Researcher: The site on the homoprotocatechuate degradation operon regulator HpaR, from Rhodospirillales, is a largely helical surface where nonpolar patches lie among acidic and basic side chains. How does an 85-residue minibinder cover the former while accommodating the latter?

The target sequence is MNPENKFETNINRELRDFSRSLPMILLRTREIMMEKFRPNLRKYDLTDQQWRVLRALFDHGAKDLGELSDLCCILKPSITRIIRSMEKRDLVAKNADVSDNRRTIVSIMPRGEKLVVRIGPNSEKIYQEMTAAFGESELEDLYNKLDALEKKLGNREAT

The starting binder is SIMQRLIDVIRAARSLSVDEFYRQWRDLAFEYYEANGAENEDDDGPALVTAVDLFRLARYILQQRAAGKLDIEAAIDELRRIFAQ

The predicted pose of the binder on its target:
């Protein structure tokens, strides 16, 4: 290909500045927020992903592994390993459907429920502090914009 | 009282969205636990047990509403039993 069109060639090879990578902006912002939550989770030996699993089951009741993978944004091989680890701590239980042994149903155990209740008030204080720092109306607008972005990009779309 | 505020949430359960019902319930249940149980280190402490039972009741209420079976007065009776234990 003859490089006679430098303008077009430069456009085709030029990446946006790294500071304008929206996926990186969202990841960095998530990490800033998670740094506020992690000390409380580590106090109870919970990872971010284990906490997402506990909250999904606590809020929504028993789920199969596919439903958990979708709800928690955790790939299916990883969710299987995470559930096994949490089962060893009596935080969750696996049950096979009697009529279909290939379907695994996961439910939260009383020890897992107690962890959510113990962690919950401090988790909500952290949300209150973030709301106060950013502004209540600004945060609500952000929720609405993130929801709209997700629907327009994902979906038929994965909602 | 927190029990009366939870009763008000139950009476509004059919008119609230699922998210709004859960948010109001959660805020009150954690307010109760923080006021009564933050100093109790025992896993069998009465405030922790009560707070867990409150969340089980919320889940039950939402399940009954989804099935078209929600009985408001029965749910209030169960809430009173939880606080009386």
């Amino acid at each position: 290909m003859n490089p006679e069109n430098k303008f077009e060639t430069n456009i085709n090879r030029e990446l946006r500045d790294f500071s304008r990578s929206l996926p990186m902006i969202l990841l960095r912002t998530r990490e800033i927020m998670m740094e506020k939550f992690r000390p409380n989770l580590r106090k109870y030996d919970l990872t971010d992903q284990q906490w997402r699993v506990l909250r999904a089951l606590f809020d929504h009741g028993a789920k199969d592994l596919g439903e958990l993978s979708d709800l928690c944004c955790i790939l299916k091989p990883s969710i299987t390993r995470i559930i096994r680890s949490m089962e060893k701590r009596d935080l969750v239980a696996k049950n096979a459907d009697v009529s279909d042994n290939r379907r695994t149903i996961v439910s939260i155990m009383p020890r897992g429920e107690k962890l959510v209740v113990r962690i919950g008030p401090n988790s909500e204080k952290i949300y209150q502090e973030m709301t106060a720092a950013f502004g209540e109306s600004e945060l609500e607008d952000l929720y609405n914009k993130l929801d709209a972005l997700e629907k327009k990009l994902g979906n038929r779309e994965a909602t | 009282s927190i029990m009366q505020r939870l009763i008000d949430v139950i009476r509004a359960a059919r008119s609230l969205s699922v998210d709004e019902f859960y948010r109001q319930w959660r805020d009150l249940a954690f307010e109760y636990y923080e006021a009564n149980g933050a100093e109790n280190e025992d896993d069998d402490g009465p405030a922790l047990v009560t707070a867990v039972d409150l969340f089980r009741l919320a889940r039950y209420i939402l399940q009954q509403r989804a099935a078209g079976k929600l009985d408001i007065e029965a749910a209030i009776d169960e809430l009173r039993r939880i606080f009386a234990q």

Modeller: All structures and binding effects here are computed predictions, not laboratory measurements. Each mutant is compared with the reference, the best design so far, and mutations are always in the binder.

Researcher: What does E39G do, in the loop between helices 2 and 3?

Modeller: It is predicted to improve binding and becomes the reference. Neither Glu39 nor glycine keeps a steady target contact, but neighbouring Asn40 gains a backbone hydrogen bond to target Arg118. Glycine's flexibility may let the loop settle there.

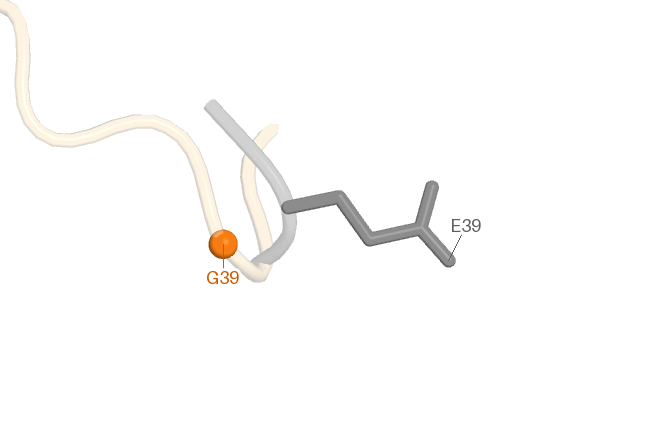
E39G, with no target residue close enough to draw; close-ups show old side chains in gray, new ones in orange and target residues in blue. In every panel, a dashed line is a polar contact in that particular model; the text follows the consensus of the predictions, so the two can differ.

Researcher: And N40Q in that loop, with L48P in helix 3?

Modeller: Predicted binding is greatly reduced, and no reliable pose emerges. In the reference, Asn40 bonds to target Arg118, while Leu48 rests against target Lys114, Val117 and Arg118. Proline could disrupt both helix and packing, though the mutations aren't separated.

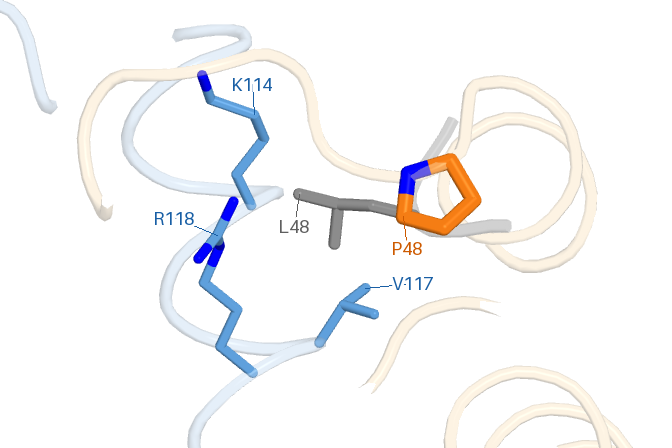
L48P with target Lys114, Val117 and Arg118.

Researcher: How about E34F in helix 2, plus D42N in the loop?

Modeller: The modelled interaction gets much weaker. Phe34 still touches target Pro121 but loses glutamate's salt bridge to target Lys125. Asn42 retains the backbone bond to target Arg118, and binder Asp43 switches its own from target Lys114 to Arg118. Neither mutation can be singled out.

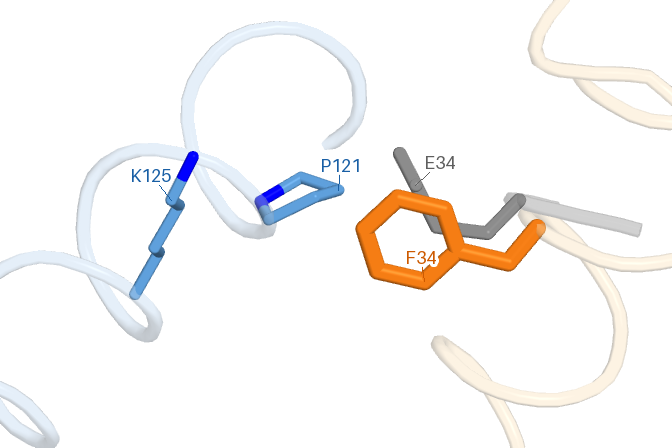
E34F with target Pro121 and Lys125.

Researcher: What if D42S accompanies V52I in helix 3?

Modeller: The predicted effect is strongly negative. Val52 contacts target Glu113, Lys114 and Val117, whereas the larger isoleucine misses Val117. Binder positions 40 and 42 lose their backbone bonds to target Arg118. Binder Tyr22 gains contact with target Asp59, but binder Arg26 approaches the like-charged target Arg55, suggesting a shifted fit.

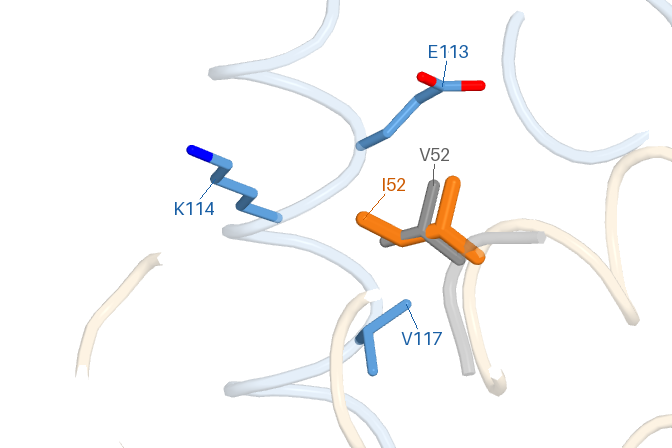
V52I with target Glu113, Lys114 and Val117.

Researcher: Further along helix 3, what about R56N?

Modeller: It is predicted to impair binding. Arg56 lies against target Glu113 and forms a salt bridge with it; short, neutral asparagine hardly reaches it. Binder Asn40 also loses its bond to target Arg118. Both reach and charge probably matter.

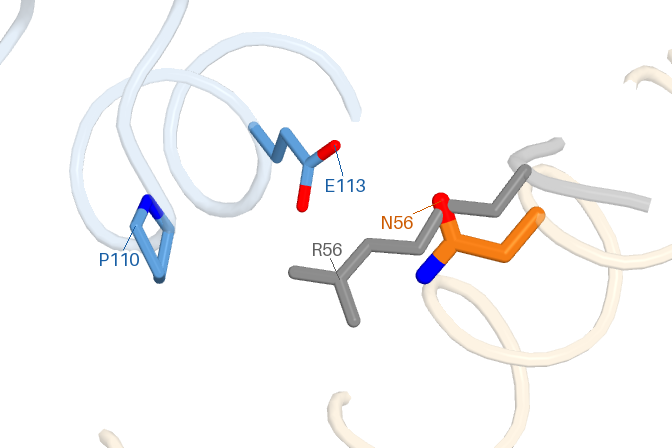
R56N with target Pro110 and Glu113.

Researcher: And D42S alone?

Modeller: Predicted binding is essentially unchanged, so the reference stays. Serine preserves the backbone bond to target Arg118, which needs no acidic side chain. This points to V52I, alone or in combination, as the earlier pair's problem.

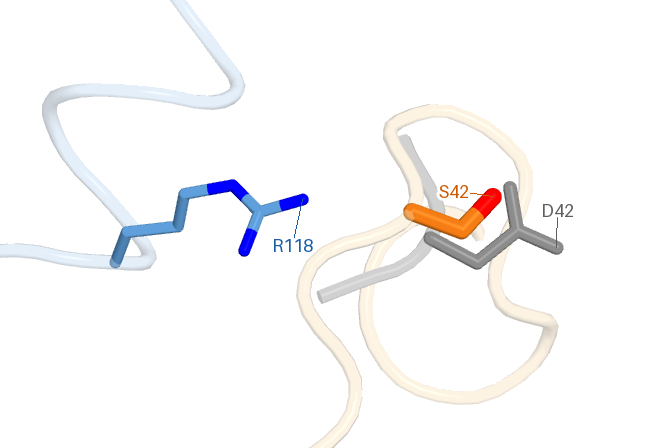
D42S with target Arg118.

Researcher: What happens with A51W in helix 3?

Modeller: The modelled interaction becomes far weaker, with no dependable pose. Ala51 only grazes target Val117, but that needn't mean spare room: tryptophan's double ring probably crowds the interface.

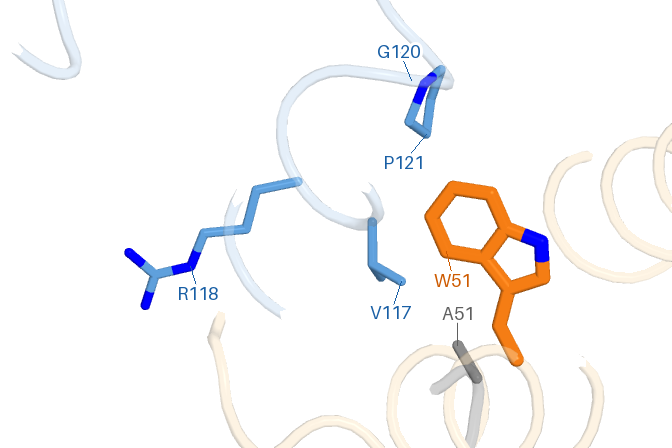
A51W with target Val117, Arg118, Gly120 and Pro121.

Researcher: How does R26E in helix 2 fare?

Modeller: It is predicted to diminish binding sharply, and the binder can't be placed with confidence. Arg26 packs against target Glu124 and pairs with its charge. Glutamate would put two acids face to face, a likely source of repulsion.

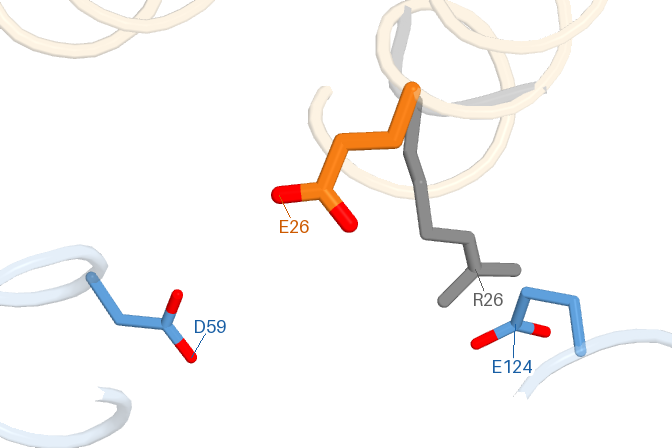
R26E laid onto the reference pose, with target Asp59 and Glu124.

Researcher: What about Y33K in helix 2 together with V52D?

Modeller: Predicted binding is severely reduced, leaving no trustworthy pose. In the reference, Tyr33 covers target Val117 and Arg118, and Val52 also meets Val117. Burying charges against that nonpolar side chain is probably costly, though either mutation could dominate.

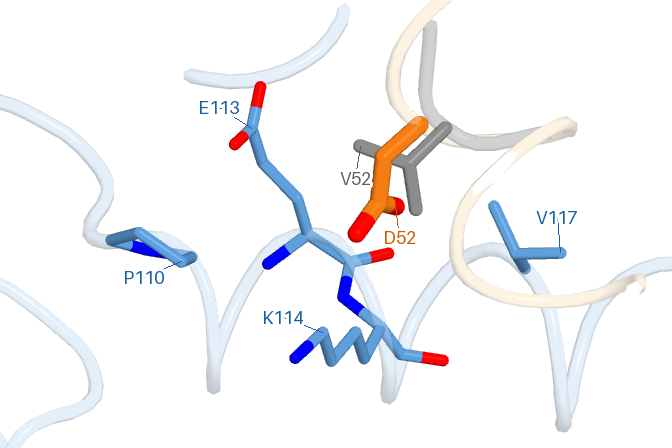
V52D laid onto the reference pose, with target Pro110, Glu113, Lys114 and Val117.

Researcher: And F30Y in helix 2?

Modeller: The predicted effect is negative. Both rings lie against target Gly120, Pro121 and Glu124, so the contacts don't explain it. The added hydroxyl may be awkward to bury.

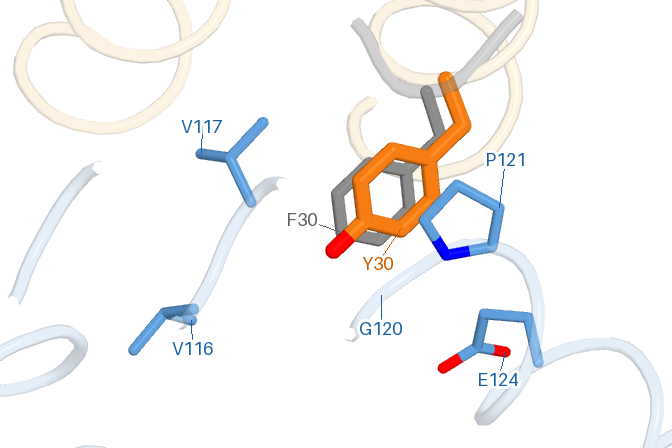
F30Y with target Val116, Val117, Gly120, Pro121 and Glu124.

Researcher: What comes of M3A in helix 1 with A58R in helix 3?

Modeller: The pair is predicted to boost binding, and both enter the reference. Position 3 has no steady target contact before or after. Binder Ala58 has none either, but arginine forms a salt bridge with target Asp59, which binder Tyr22 now also packs against. That bridge is a plausible cause, although A58R isn't isolated.

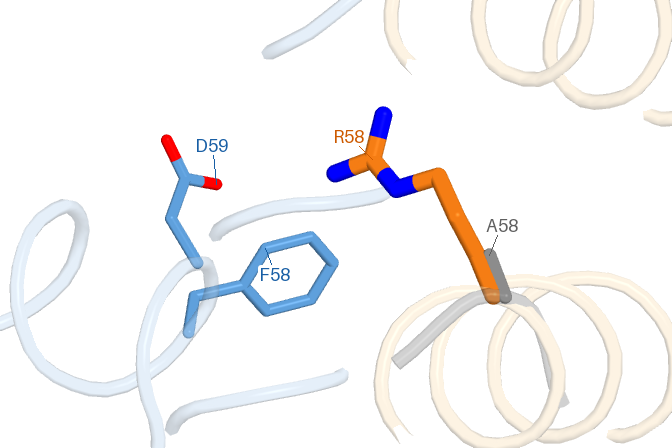
A58R with target Phe58 and Asp59.

Researcher: What does D42S do in this background?

Modeller: The predicted effect is about neutral, and it isn't kept. The backbone bond to target Arg118 survives, while binder Asp44 loses its salt bridge to target Lys114 at no evident cost.

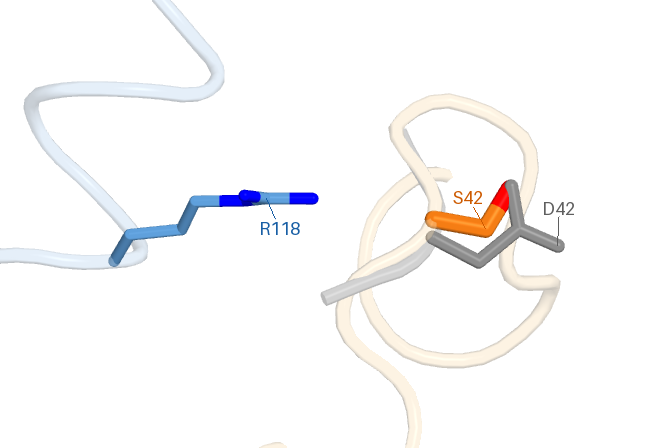
D42S with target Arg118.

Researcher: How about F30L with the loop mutation E41T?

Modeller: Together they are predicted to impair binding. Leu30 retains target Gly120 and Pro121 but loses Glu124. Thr41 keeps the backbone bond to target Arg118 without glutamate's salt bridge. Less coverage, lost charge pairing or both could be responsible.

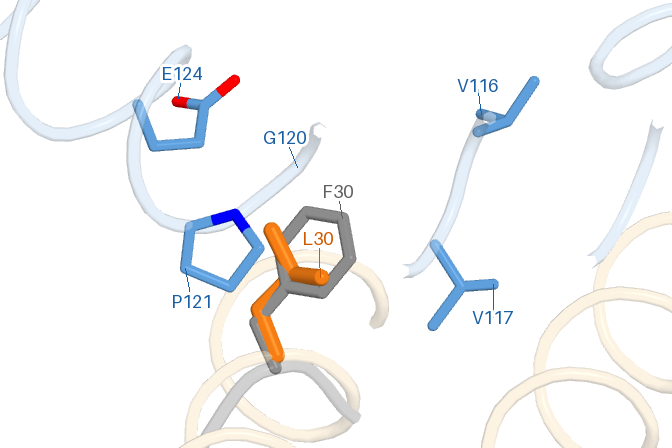
F30L with target Val116, Val117, Gly120, Pro121 and Glu124.

Researcher: And Y22M in helix 2?

Modeller: The modelled interaction gets stronger, making this mutant the reference. Methionine rests against target Asp59 just as tyrosine does, so the contacts offer no clear reason. A slimmer, flexible side chain may fit more comfortably.

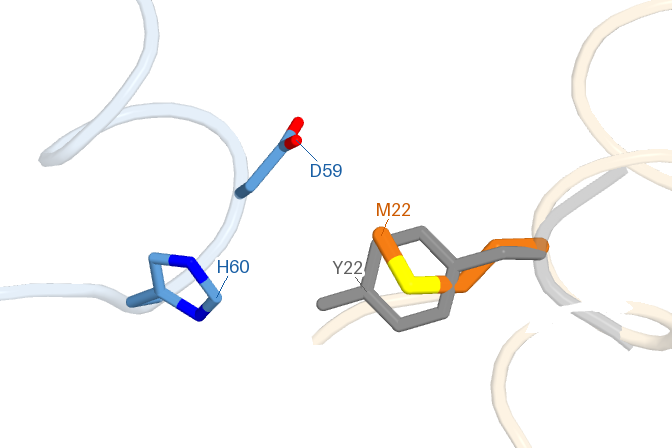
Y22M with target Asp59 and His60.

Researcher: What about D77A in helix 4?

Modeller: Predicted binding is practically unchanged, and the reference keeps Asp77. Neither side chain makes steady contact with the target, consistent with a position outside the interface.

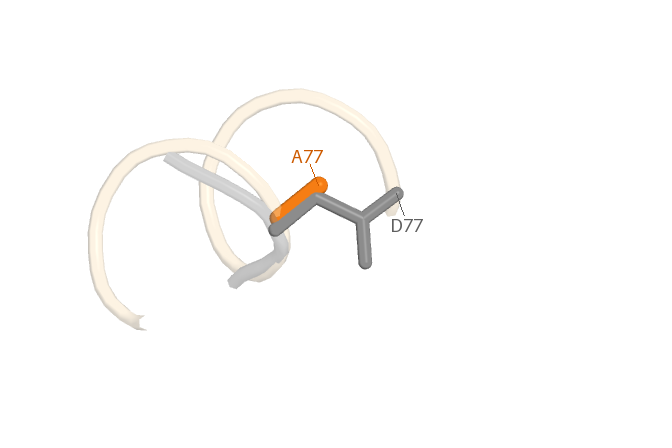
D77A, with no target residue close enough to draw.

Researcher: What if Y33W is paired with R56Y?

Modeller: They are predicted to diminish binding greatly. Trp33 adds target Arg118 to tyrosine's contacts with Val117 and Pro121. Tyr56 touches and hydrogen-bonds to target Glu113, but arginine's salt bridge is gone. Binder Arg59 loses its bridge to Glu113 too, and binder Met22 leaves target Asp59. Lost charge pairing would fit the R56N result, though tryptophan's bulk may contribute.

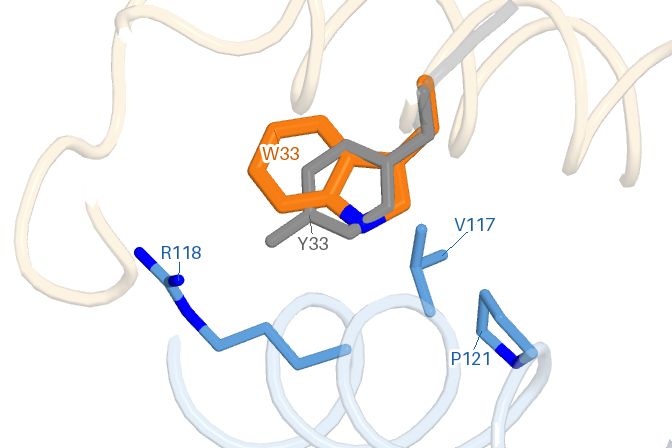
Y33W with target Val117, Arg118 and Pro121.

Researcher: And E34L?

Modeller: Predicted binding stays about the same, so Glu34 remains. Leucine keeps contact with target Pro121 and gives up the salt bridge to target Lys125. That bridge therefore looks dispensable, and its loss alone is unlikely to explain the result for E34F with D42N.

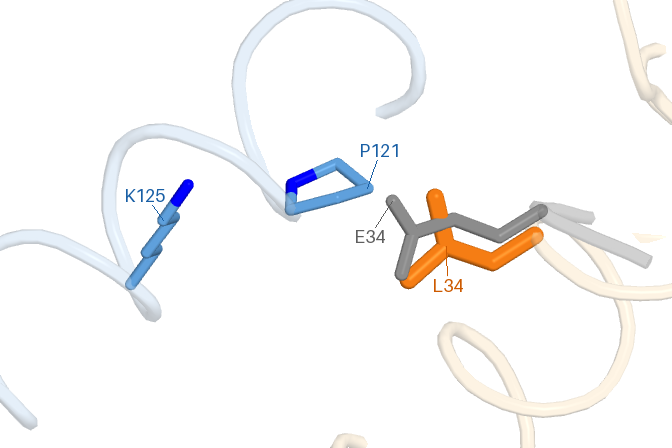
E34L with target Pro121 and Lys125.

Researcher: Which design is best overall?

Modeller: The one carrying M3A, Y22M, E39G and A58R. Its interface is confidently modelled, and predicted binding is greatly improved over the start.

Its sequence is SIAQRLIDVIRAARSLSVDEFMRQWRDLAFEYYEANGAGNEDDDGPALVTAVDLFRLRRYILQQRAAGKLDIEAAIDELRRIFAQ

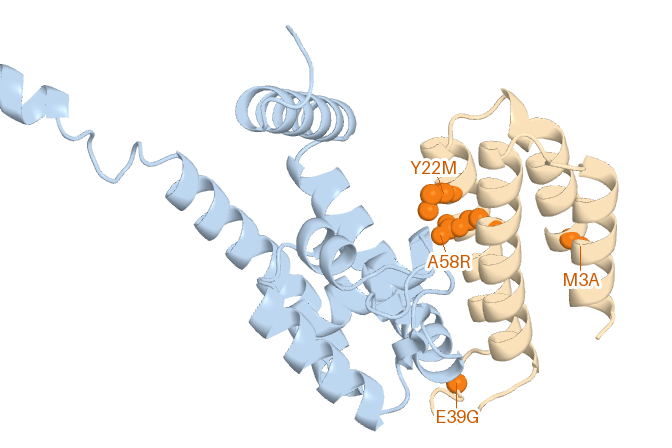
The final complex, with the target pale blue, the binder pale orange and side chains differing from the start as orange spheres.

Researcher: What does this target want from a binder?

Modeller: The predictions favor a close-fitting hydrophobic centre. Binder Tyr33, Leu48, Val52 and Phe55 surround target Val117, with Phe55 also meeting target Phe58, while binder Phe30 covers target Gly120 and Pro121. Phenylalanine does better than tyrosine at position 30, and position 51 appears to need something small.

Around that centre, they favor binder arginines facing target acids: Arg26 opposite Glu124, Arg56 and Arg59 opposite Glu113, and probably Arg58 opposite Asp59, where binder Met22 also packs. The binder's loop does better with Gly39, and holds target Arg118 and Lys114 through backbone bonds and Asp44's charge. Leucine at 34, serine at 42 and alanine at 77 are tolerated.

The models argue most directly against bulk at 51, an acid at 26 and a short neutral residue at 56. From paired mutations, and so less certainly, they also advise avoiding proline at 48, a larger side chain at 52, and charges buried against target Val117.